# Editing an antibody against a deazaflavin-dependent oxidoreductase

The target is a nitroreductase family deazaflavin-dependent oxidoreductase from Nitrososphaerota.

Target sequence: MKFKAVLETKGRDTGKMHRVWLLAVKYEGKLYFSRRNTNSDWLKNAQKNPDVRIEFGGQSFAGRASLVSDDSLCKKISQLKYDDEKRANEPRVVLEVDYN

Starting antibody Fv, numbered sequentially along each chain: VH: QVQLQQSDAELVKPGASVKISCKASGYTNTYNEYHWAKQKPEQGLEWIGYIDADYGTIKYNEKFKGKATLTADKSSSTAYMQLNSLTSEDSAVYFCKRGLLGHWGQGTTLTVSS VL: DIQMTQSPASLSVSVGETVTITCRASENIRDYLAWYQQKQGKSPQLLVYAADSLADGVPSRFSGSGSGTQYSLKINSLQSEDFGSYYCQHLGDYPYTFGGGTRLEIK

Structure prediction before any mutation:
């Protein structure tokens, strides 16, 4: 299930909170964000400080972020995120947020 | 289930200060970011600012700098807004909201009369 | 500050009709827009966020659309519980200003 969400991360250099609006995937009770490259500030921020915030559907949660190392899970998330077969099969860095 | 409970309506004289509270309950995890808005019937809604008590961030609408002071107590899940040097222009309903997209409190009516 | 021009200011309509409310931003807000419903004497309730994403529990007769500086809220098959006031708010840059509101009344 995919939808737009707010991801809020602590700036790795500034310590200030940064908000981005991203397409998210909810899968097995967790939220997932993905990117083709590692150059995004939110991805770098979440790796440095994994205590993050998410907002979607009118609800707000504190969460714990981690990179997904399981290649089959990364592929599954990409397939849930993209309807186009080419984009669904492209390699991506996937961030998992556990907000339970 | 989840709830933001604001303090009761206030009737005060010009020049006074007031402190409005907003207590969060029923949430399953901690989240200490609160936004505040002002509503006058003829003028609609105005965003005042927000406080993030977990990270110490506060941002004000410039219109409300010096008028409003935002604070929060993480241990009680309560946010506060103090309004100073009150005039009749401050008479309004004030709302808190948890997060950018979250729930709104029920509102606190402030009446400033001479 | 980004100005939000909301129209119309009021509408008088009947149950079953289709309603469209618009908001124009003074600059590109990149779909960072929310719509709220506020019933008499109540606090606002989120209907739509990110211009077109329905909040949880909101009936599918509500829909948001638009991009850039032009955004709309549409209500299909208006129900009696839909009467009240509606506001847009941009969330693009500080301050997060609201539109002036639309009062939707029964005809």
């Amino acid at each position: 299930m995919k939808f737009k969400a707010v991801l809020e991360t602590k700036g790795r250099d500034t310590g200030k909170m940064h908000r981005v609006w991203l397409l998210a995937v909810k899968y097995e009770g967790k939220l997932y964000f993905s990117r083709r490259n590692t150059n995004s500030d939110w991805l770098k921020n979440a790796q440095k400080n994994p205590d993050v915030r998410i907002e979607f559907g009118g609800q707000s949660f504190a969460g714990r972020a981690s990179l997904v190392s399981d290649d089959s899970l990364c592929k599954k998330i990409s397939q849930l995120k993209y309807d186009d077969e080419k984009r669904a099969n492209e390699p991506r860095v996937v961030l998992e947020v556990d907000y339970n | 289930q989840v709830q933001l409970q604001q303090s009761d309506a206030e009737l005060v004289k010009p020049g006074a200060s007031v402190k409005i509270s907003c207590k969060a309950s029923g949430y399953t995890n901690t989240y200490n970011e609160y936004h505040w808005a002002k509503q006058k019937p003829e003028q609609g809604l105005e965003w005042i600012g927000y406080i993030d008590a977990d990270y110490g961030t506060i941002k004000y609408n410039e219109k409300f700098k010096g008028k409003a002071t935002l604070t929060a107590d993480k241990s009680s899940s309560t946010a506060y807004m103090q309004l100073n040097s009150l005039t009749s222009e401050d008479s309004a309903v004030y709302f808190c909201k948890r997060g950018l997209l979250g729930h709104w409190g029920q509102g606190t009516t402030l009446t400033v009369s001479s | 500050d980004i100005q939000m021009t909301q129209s119309p200011a009021s509408l008088s309509v009947s149950v079953g009709e289709t309603v469209t409310i618009t908001c124009r931003a003074s600059e590109n807000i990149r779909d960072y827009l929310a719509w709220y419903q506020q019933k008499q004497g109540k606090s606002p309730q989120l209907l739509v966020y990110a211009a077109d994403s329905l909040a949880d529990g909101v009936p599918s007769r509500f829909s948001g659309s638009g991009s850039g500086t032009q955004y709309s809220l549409k209500i299909n098959s208006l129900q009696s519980e839909d009467f009240g006031s509606y506001y847009c708010q941009h969330l693009g840059d500080y301050p997060y200003t609201f539109g002036g509101g639309t009062r939707l009344e029964i005809k």

All structures and binding effects here are computed, not measured.

## H:N29F and L:D56M

H: and L: mark the antibody's heavy and light chains; unprefixed residues are the target's. H:N29 hydrogen-bonds to the backbone of A62 and Y99, while L:D56 bonds to G57 and Q59.

Against the template (the best design so far, here the starting one), this mutant likely loses heavily on binding. It has no reliable pose, perhaps because neither new side chain can supply those polar contacts.

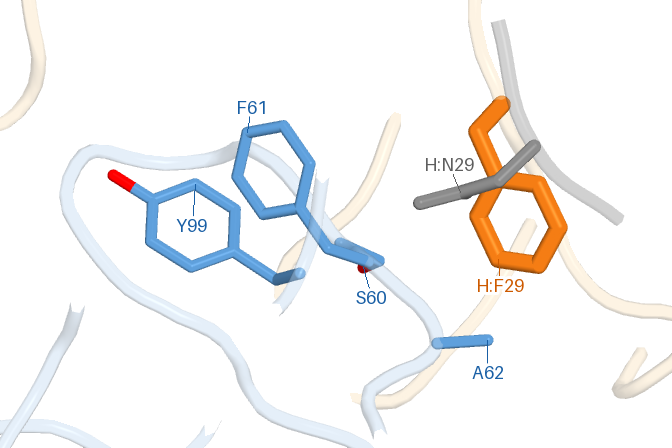
H:N29F near S60, F61, A62 and Y99, with old side chains gray, new ones orange and target residues blue. Each close-up shows one of several predicted models, with close polar atoms joined by dashes; the description keeps to bonds found in a majority of the models.

## H:Y31V and H:T57I

H:Y31 packs against R53, S60 and F61 and hydrogen-bonds to E55. H:T57 has no steady contact.

Predicted affinity rises, and this mutant becomes the template. Valine keeps the packing without the E55 bond, and isoleucine reaches M17, a plausible hydrophobic gain. Elsewhere, H:N29 picks up F61 and L:Y94 bonds to R19.

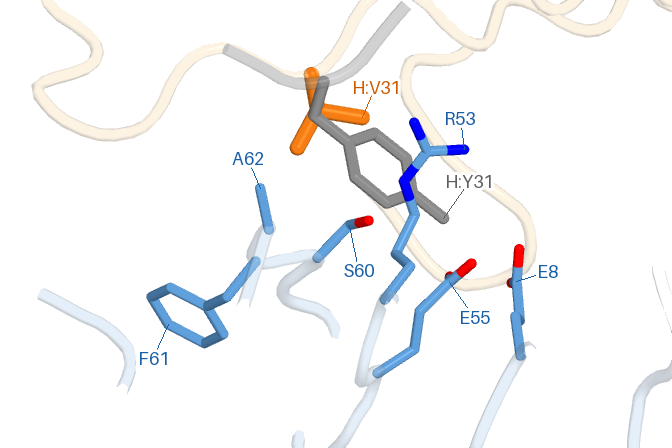
H:Y31V near R53, E55, S60 and F61.

## L:D31E and L:G92K

Neither light-chain residue, in CDR-L1 and CDR-L3 respectively, steadily touches the target.

The edited antibody is predicted to grip more tightly, and both edits carry forward. The new residues make no steady contact either, so the contacts leave this gain unexplained.

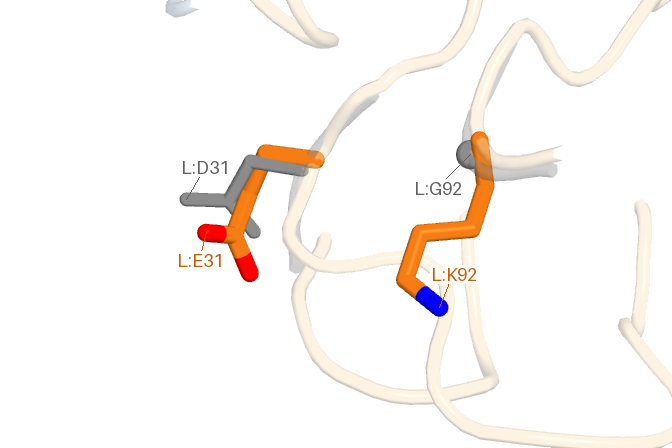
L:D31E and L:G92K, with no target residue close enough to draw.

## H:Y34F, L:L91F, L:Y94D and L:Y96F

L:L91 packs on W21, L:Y94 and L:Y96 hydrogen-bond to R19, and H:Y34 makes no steady contact.

This mutant likely beats the template on binding, and replaces it. Both R19 bonds disappear, but L:F91 sits against W21 and H:L100 joins it. Better packing around the tryptophan may outweigh the lost bonds, though no single edit can claim the credit.

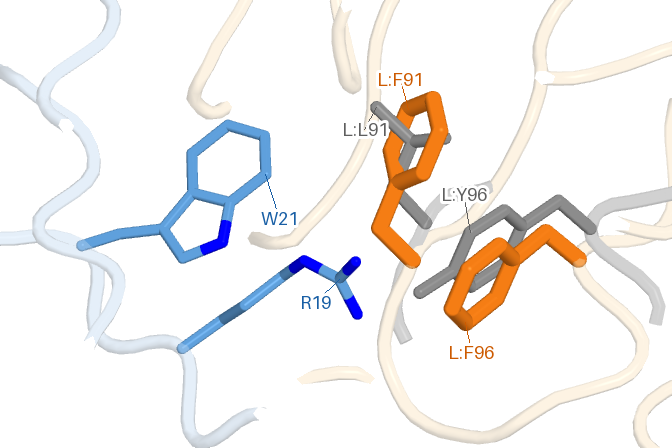
L:L91F and L:Y96F beside R19 and W21.

## L:A50Y, L:D52K, L:F91W and L:F96A

L:A50 packs on K4 and W21, L:D52 forms a salt bridge with K4, L:F91 meets W21, and L:F96 grazes R19.

Computed affinity drops sharply, with no dependable pose. The new lysine would face another positive charge in K4, and the larger rings may crowd W21.

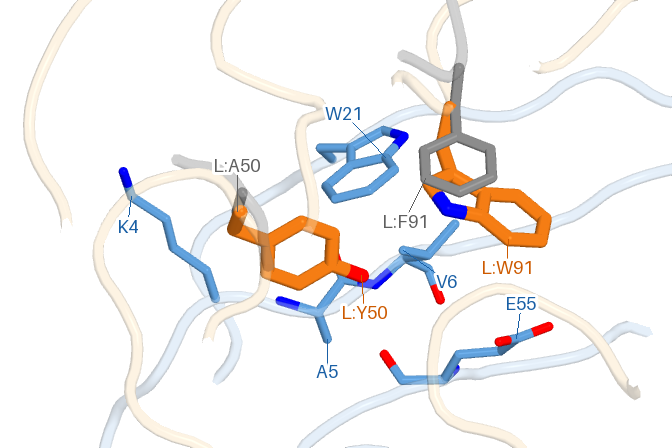
L:A50Y and L:F91W overlaid on the template's pose, near K4, V6 and W21.

## H:E33Q, H:D54I, L:D52W and L:D56H

H:E33 pairs with R19 and R53 but lies near the acidic E8 and E55. H:D54 pairs with R53, L:D52 pairs with K4, and L:D56 rests on G57.

The modelled grip is far weaker, and the pose is uncertain. Removing these acids together probably costs too much attraction to the target's basic residues.

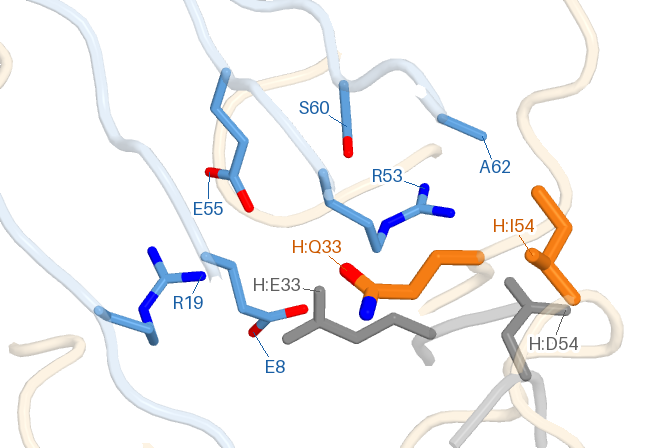
H:E33Q and H:D54I near E8, R19, R53 and E55.

## H:D52W and L:L33I

H:D52 makes a salt bridge with R53, close to E8. L:L33 only brushes W21.

This pair likely loses to the template on binding by a wide margin. No convincing pose emerges; trading a charge partner of R53 for a bulky ring is the more obvious suspect.

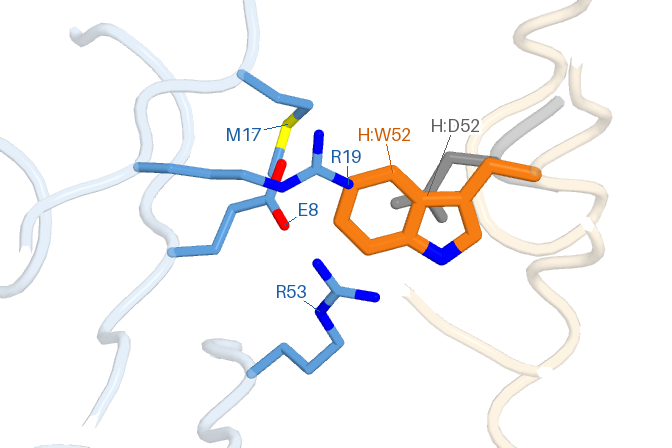
H:D52W near E8, M17, R19 and R53.

## H:I57T and L:D94G

H:I57 now packs against K16 and M17, while L:D94 has no steady partner.

Predicted affinity falls. Neither replacement holds a contact. Returning to threonine forfeits the packing, which supports a role for isoleucine here, although the glycine could also contribute.

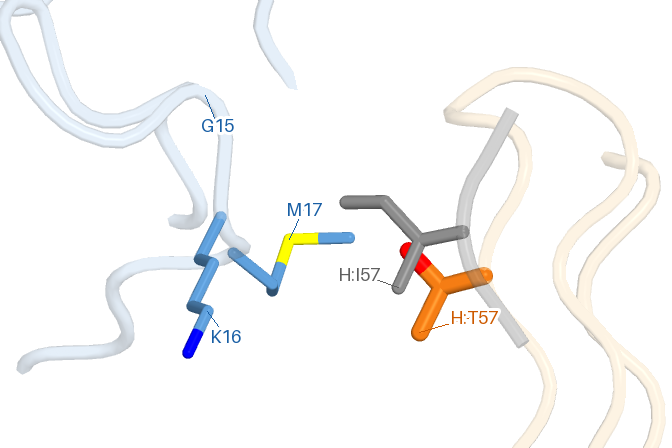
H:I57T beside G15, K16 and M17.

## L:L33I and L:Y49R

L:L33 is at the fringe of W21. The framework residue L:Y49 packs on K4, W21, F56 and G57 and hydrogen-bonds to the backbone of K4 and G57.

The mutant is expected to hold on far less tightly, and cannot be placed with confidence. Arginine plausibly fits the tyrosine's site poorly and brings positive charge near K4, though L:L33I may share the blame.

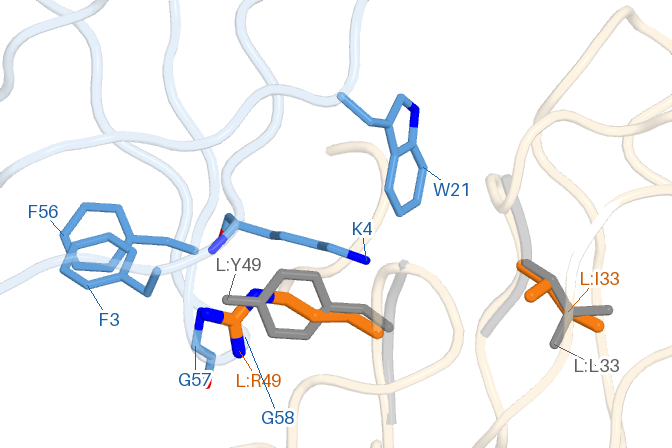
L:Y49R and L:L33I overlaid on the template's pose, near K4, W21, F56 and G57.

## H:R98N, H:H103Y, L:Y32W and L:Y49K

H:R98 hydrogen-bonds to the S60 backbone, and H:H103 skims G58. L:Y32 packs on W21, and L:Y49 spans K4, W21, F56 and G57.

The template likely wins on binding by a long way. The mutant has no trustworthy pose. Again a cation replaces L:Y49, and asparagine may be too short to reach S60.

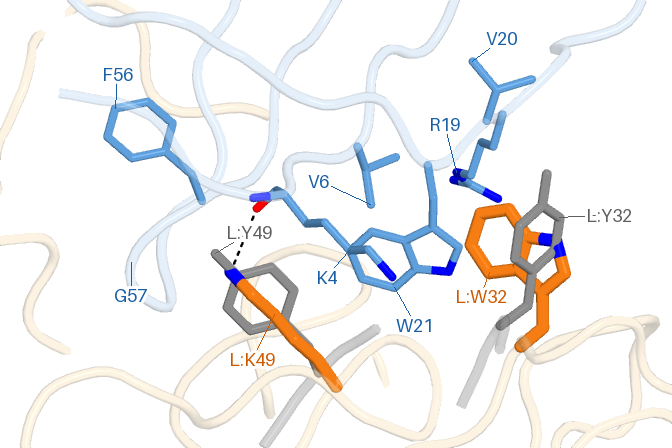
L:Y49K and L:Y32W near K4, W21, F56 and G57.

## H:Y55K, H:G99V, H:L100F and L:F91Y

H:Y55 lies against K10, M17, D51 and R53, bonding to the D51 backbone. H:G99 grazes E55 and S60. H:L100 packs on R19 and W21 and bonds to E55 through its backbone, while L:F91 also touches W21.

Predicted affinity plunges, leaving no clear pose. Lysine may be repelled by K10 and R53, and the other edits all add bulk near W21 or E55.

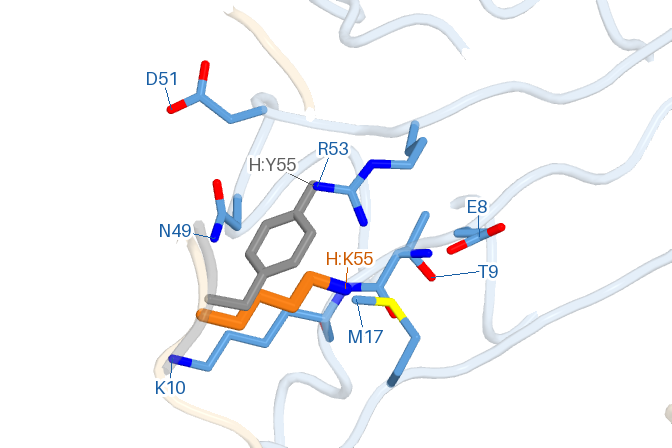
H:Y55K overlaid on the template's pose, near K10, M17, D51 and R53.

## H:D54W and L:D52W

Both aspartates form salt bridges, H:D54 with R53 and L:D52 with K4.

The computed hold on the target is much weaker, and no pose is credible. Tryptophan can stack against cations, but apparently does not make up for the charge pairing at one or both sites.

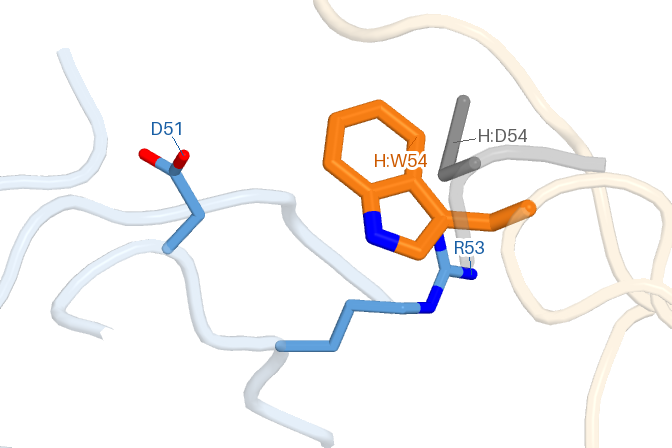
H:D54W beside D51 and R53.

## H:T30Y and H:N32W

These CDR-H1 residues are peripheral, with H:T30 just reaching A62 and H:N32 just reaching R53.

Against the template, this mutant likely loses on binding. Neither ring gains a firm contact. H:Y50 and H:D52 now meet M17, and H:Y55 bonds to the E8 backbone, so the contacts do not explain the decline.

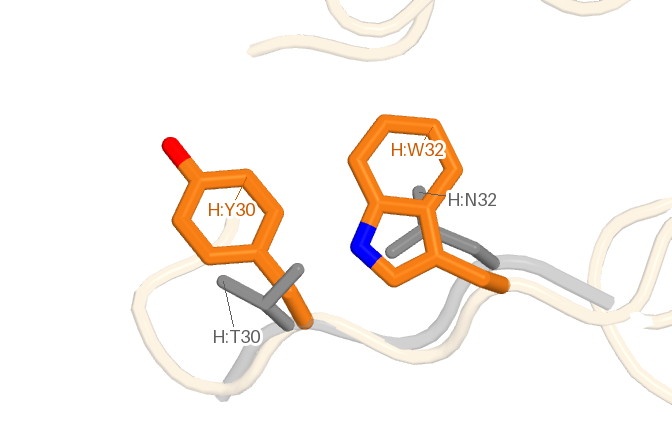
H:T30Y and H:N32W, with no target residue within drawing range.

## L:L33F and L:F91I

L:L33 barely reaches W21, whereas L:F91 packs against it.

Modelled affinity is greatly lowered. L:I91 still touches W21, but L:F33 does not, and H:L100 loses its packing there. L:Y32 picks up V20. The edits seem to disturb the cluster around the tryptophan.

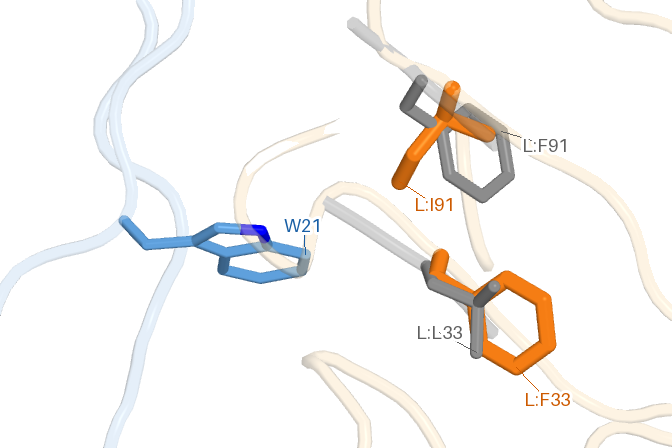
L:F91I and L:L33F beside W21.

## H:L101G and L:D52Y

H:L101 packs on W21 and hydrogen-bonds to E55 through its backbone. L:D52 pairs with K4.

This antibody is predicted to grip far less tightly, without a well-defined pose. Glycine removes a hydrophobic side chain and may loosen CDR-H3, while tyrosine gives up the salt bridge.

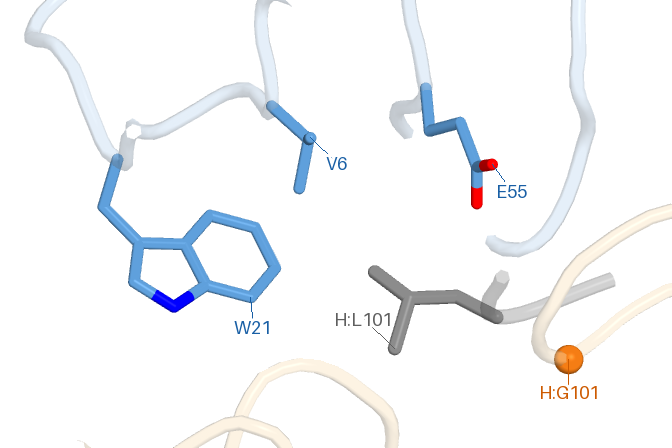
H:L101G near V6, W21 and E55.

## H:E33L and L:Y32R

H:E33 bridges to R19 and R53 while sitting near the like charges of E8 and E55. L:Y32 packs on W21.

This mutant likely wins on binding and becomes the template. H:L33 packs on R53, and L:R32 keeps the W21 contact, possibly as a cation–π pair. H:Y55 gains a bond to the E8 backbone, though it and H:V31 stop packing on R53, and L:Y49 leaves W21. Relief of acid–acid repulsion may help. The earlier H:E33Q would have offered that too, but came with other acid losses.

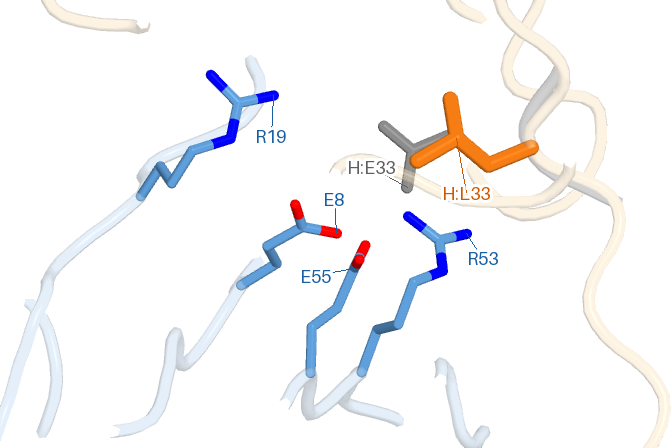
H:E33L among E8, R19, R53 and E55.

## H:D52N, L:A50F, L:D56S and L:F91A

H:D52 pairs with R53, L:A50 lies against K4 and W21, L:D56 contacts G57, and L:F91 packs on W21.

Expected affinity falls steeply, and the pose is unresolved. A salt bridge goes, and the edits may crowd W21 at L:50 while leaving a gap at L:91.

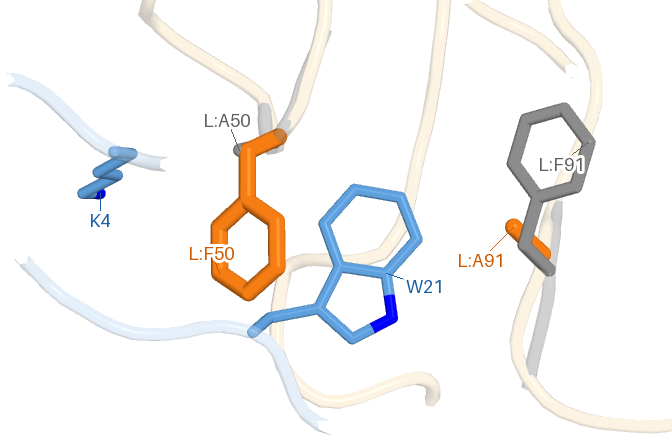
L:A50F and L:F91A overlaid on the template's pose, beside K4 and W21.

## What this target wants

The best design is the H:E33L and L:Y32R mutant, which also inherits H:Y31V, H:Y34F, H:T57I, L:D31E, L:L91F, L:G92K, L:Y94D and L:Y96F. It has a confidently modelled interface and is predicted to bind far better than the start.

Final sequence: VH: QVQLQQSDAELVKPGASVKISCKASGYTNTVNLFHWAKQKPEQGLEWIGYIDADYGIIKYNEKFKGKATLTADKSSSTAYMQLNSLTSEDSAVYFCKRGLLGHWGQGTTLTVSS VL: DIQMTQSPASLSVSVGETVTITCRASENIRERLAWYQQKQGKSPQLLVYAADSLADGVPSRFSGSGSGTQYSLKINSLQSEDFGSYYCQHFKDDPFTFGGGTRLEIK

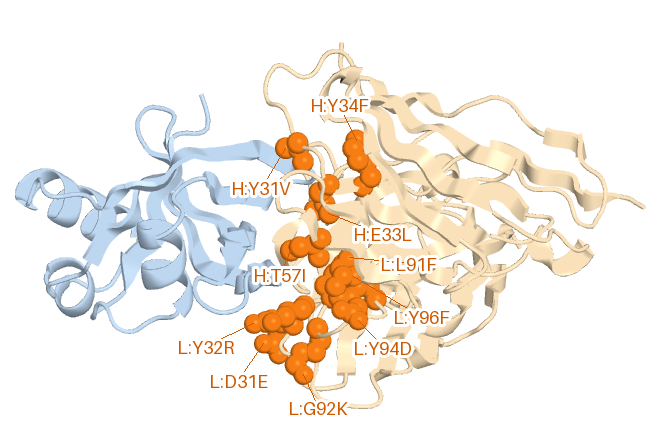
The final complex, with the target pale blue, the antibody pale orange and side chains changed from the start as orange spheres.

Edits always came in groups, so preferences at individual positions are inferences. The predictions favor a close-fitting, mostly hydrophobic cluster around W21: leucines at H:100 and H:101, phenylalanine at L:91 and a small alanine at L:50, with arginine accepted at L:32. They also favor aspartates at H:52 and H:54 for R53, and at L:52 for K4. At H:33, where target acids and bases mingle, neutral leucine appears suitable.

The target's backbone supplies further anchors, with H:N29 bonding to A62 and Y99, H:Y55 to E8 and D51, H:R98 to S60, L:Y49 to K4 and G57, and L:D56 to G57. Branched hydrophobic side chains fit at H:31, against F61, and at H:57, against K16 and M17.

The predictions argue against replacing those aspartates or anchors, introducing positive charge beside K4, and putting large rings at L:50 or the periphery of CDR-H1.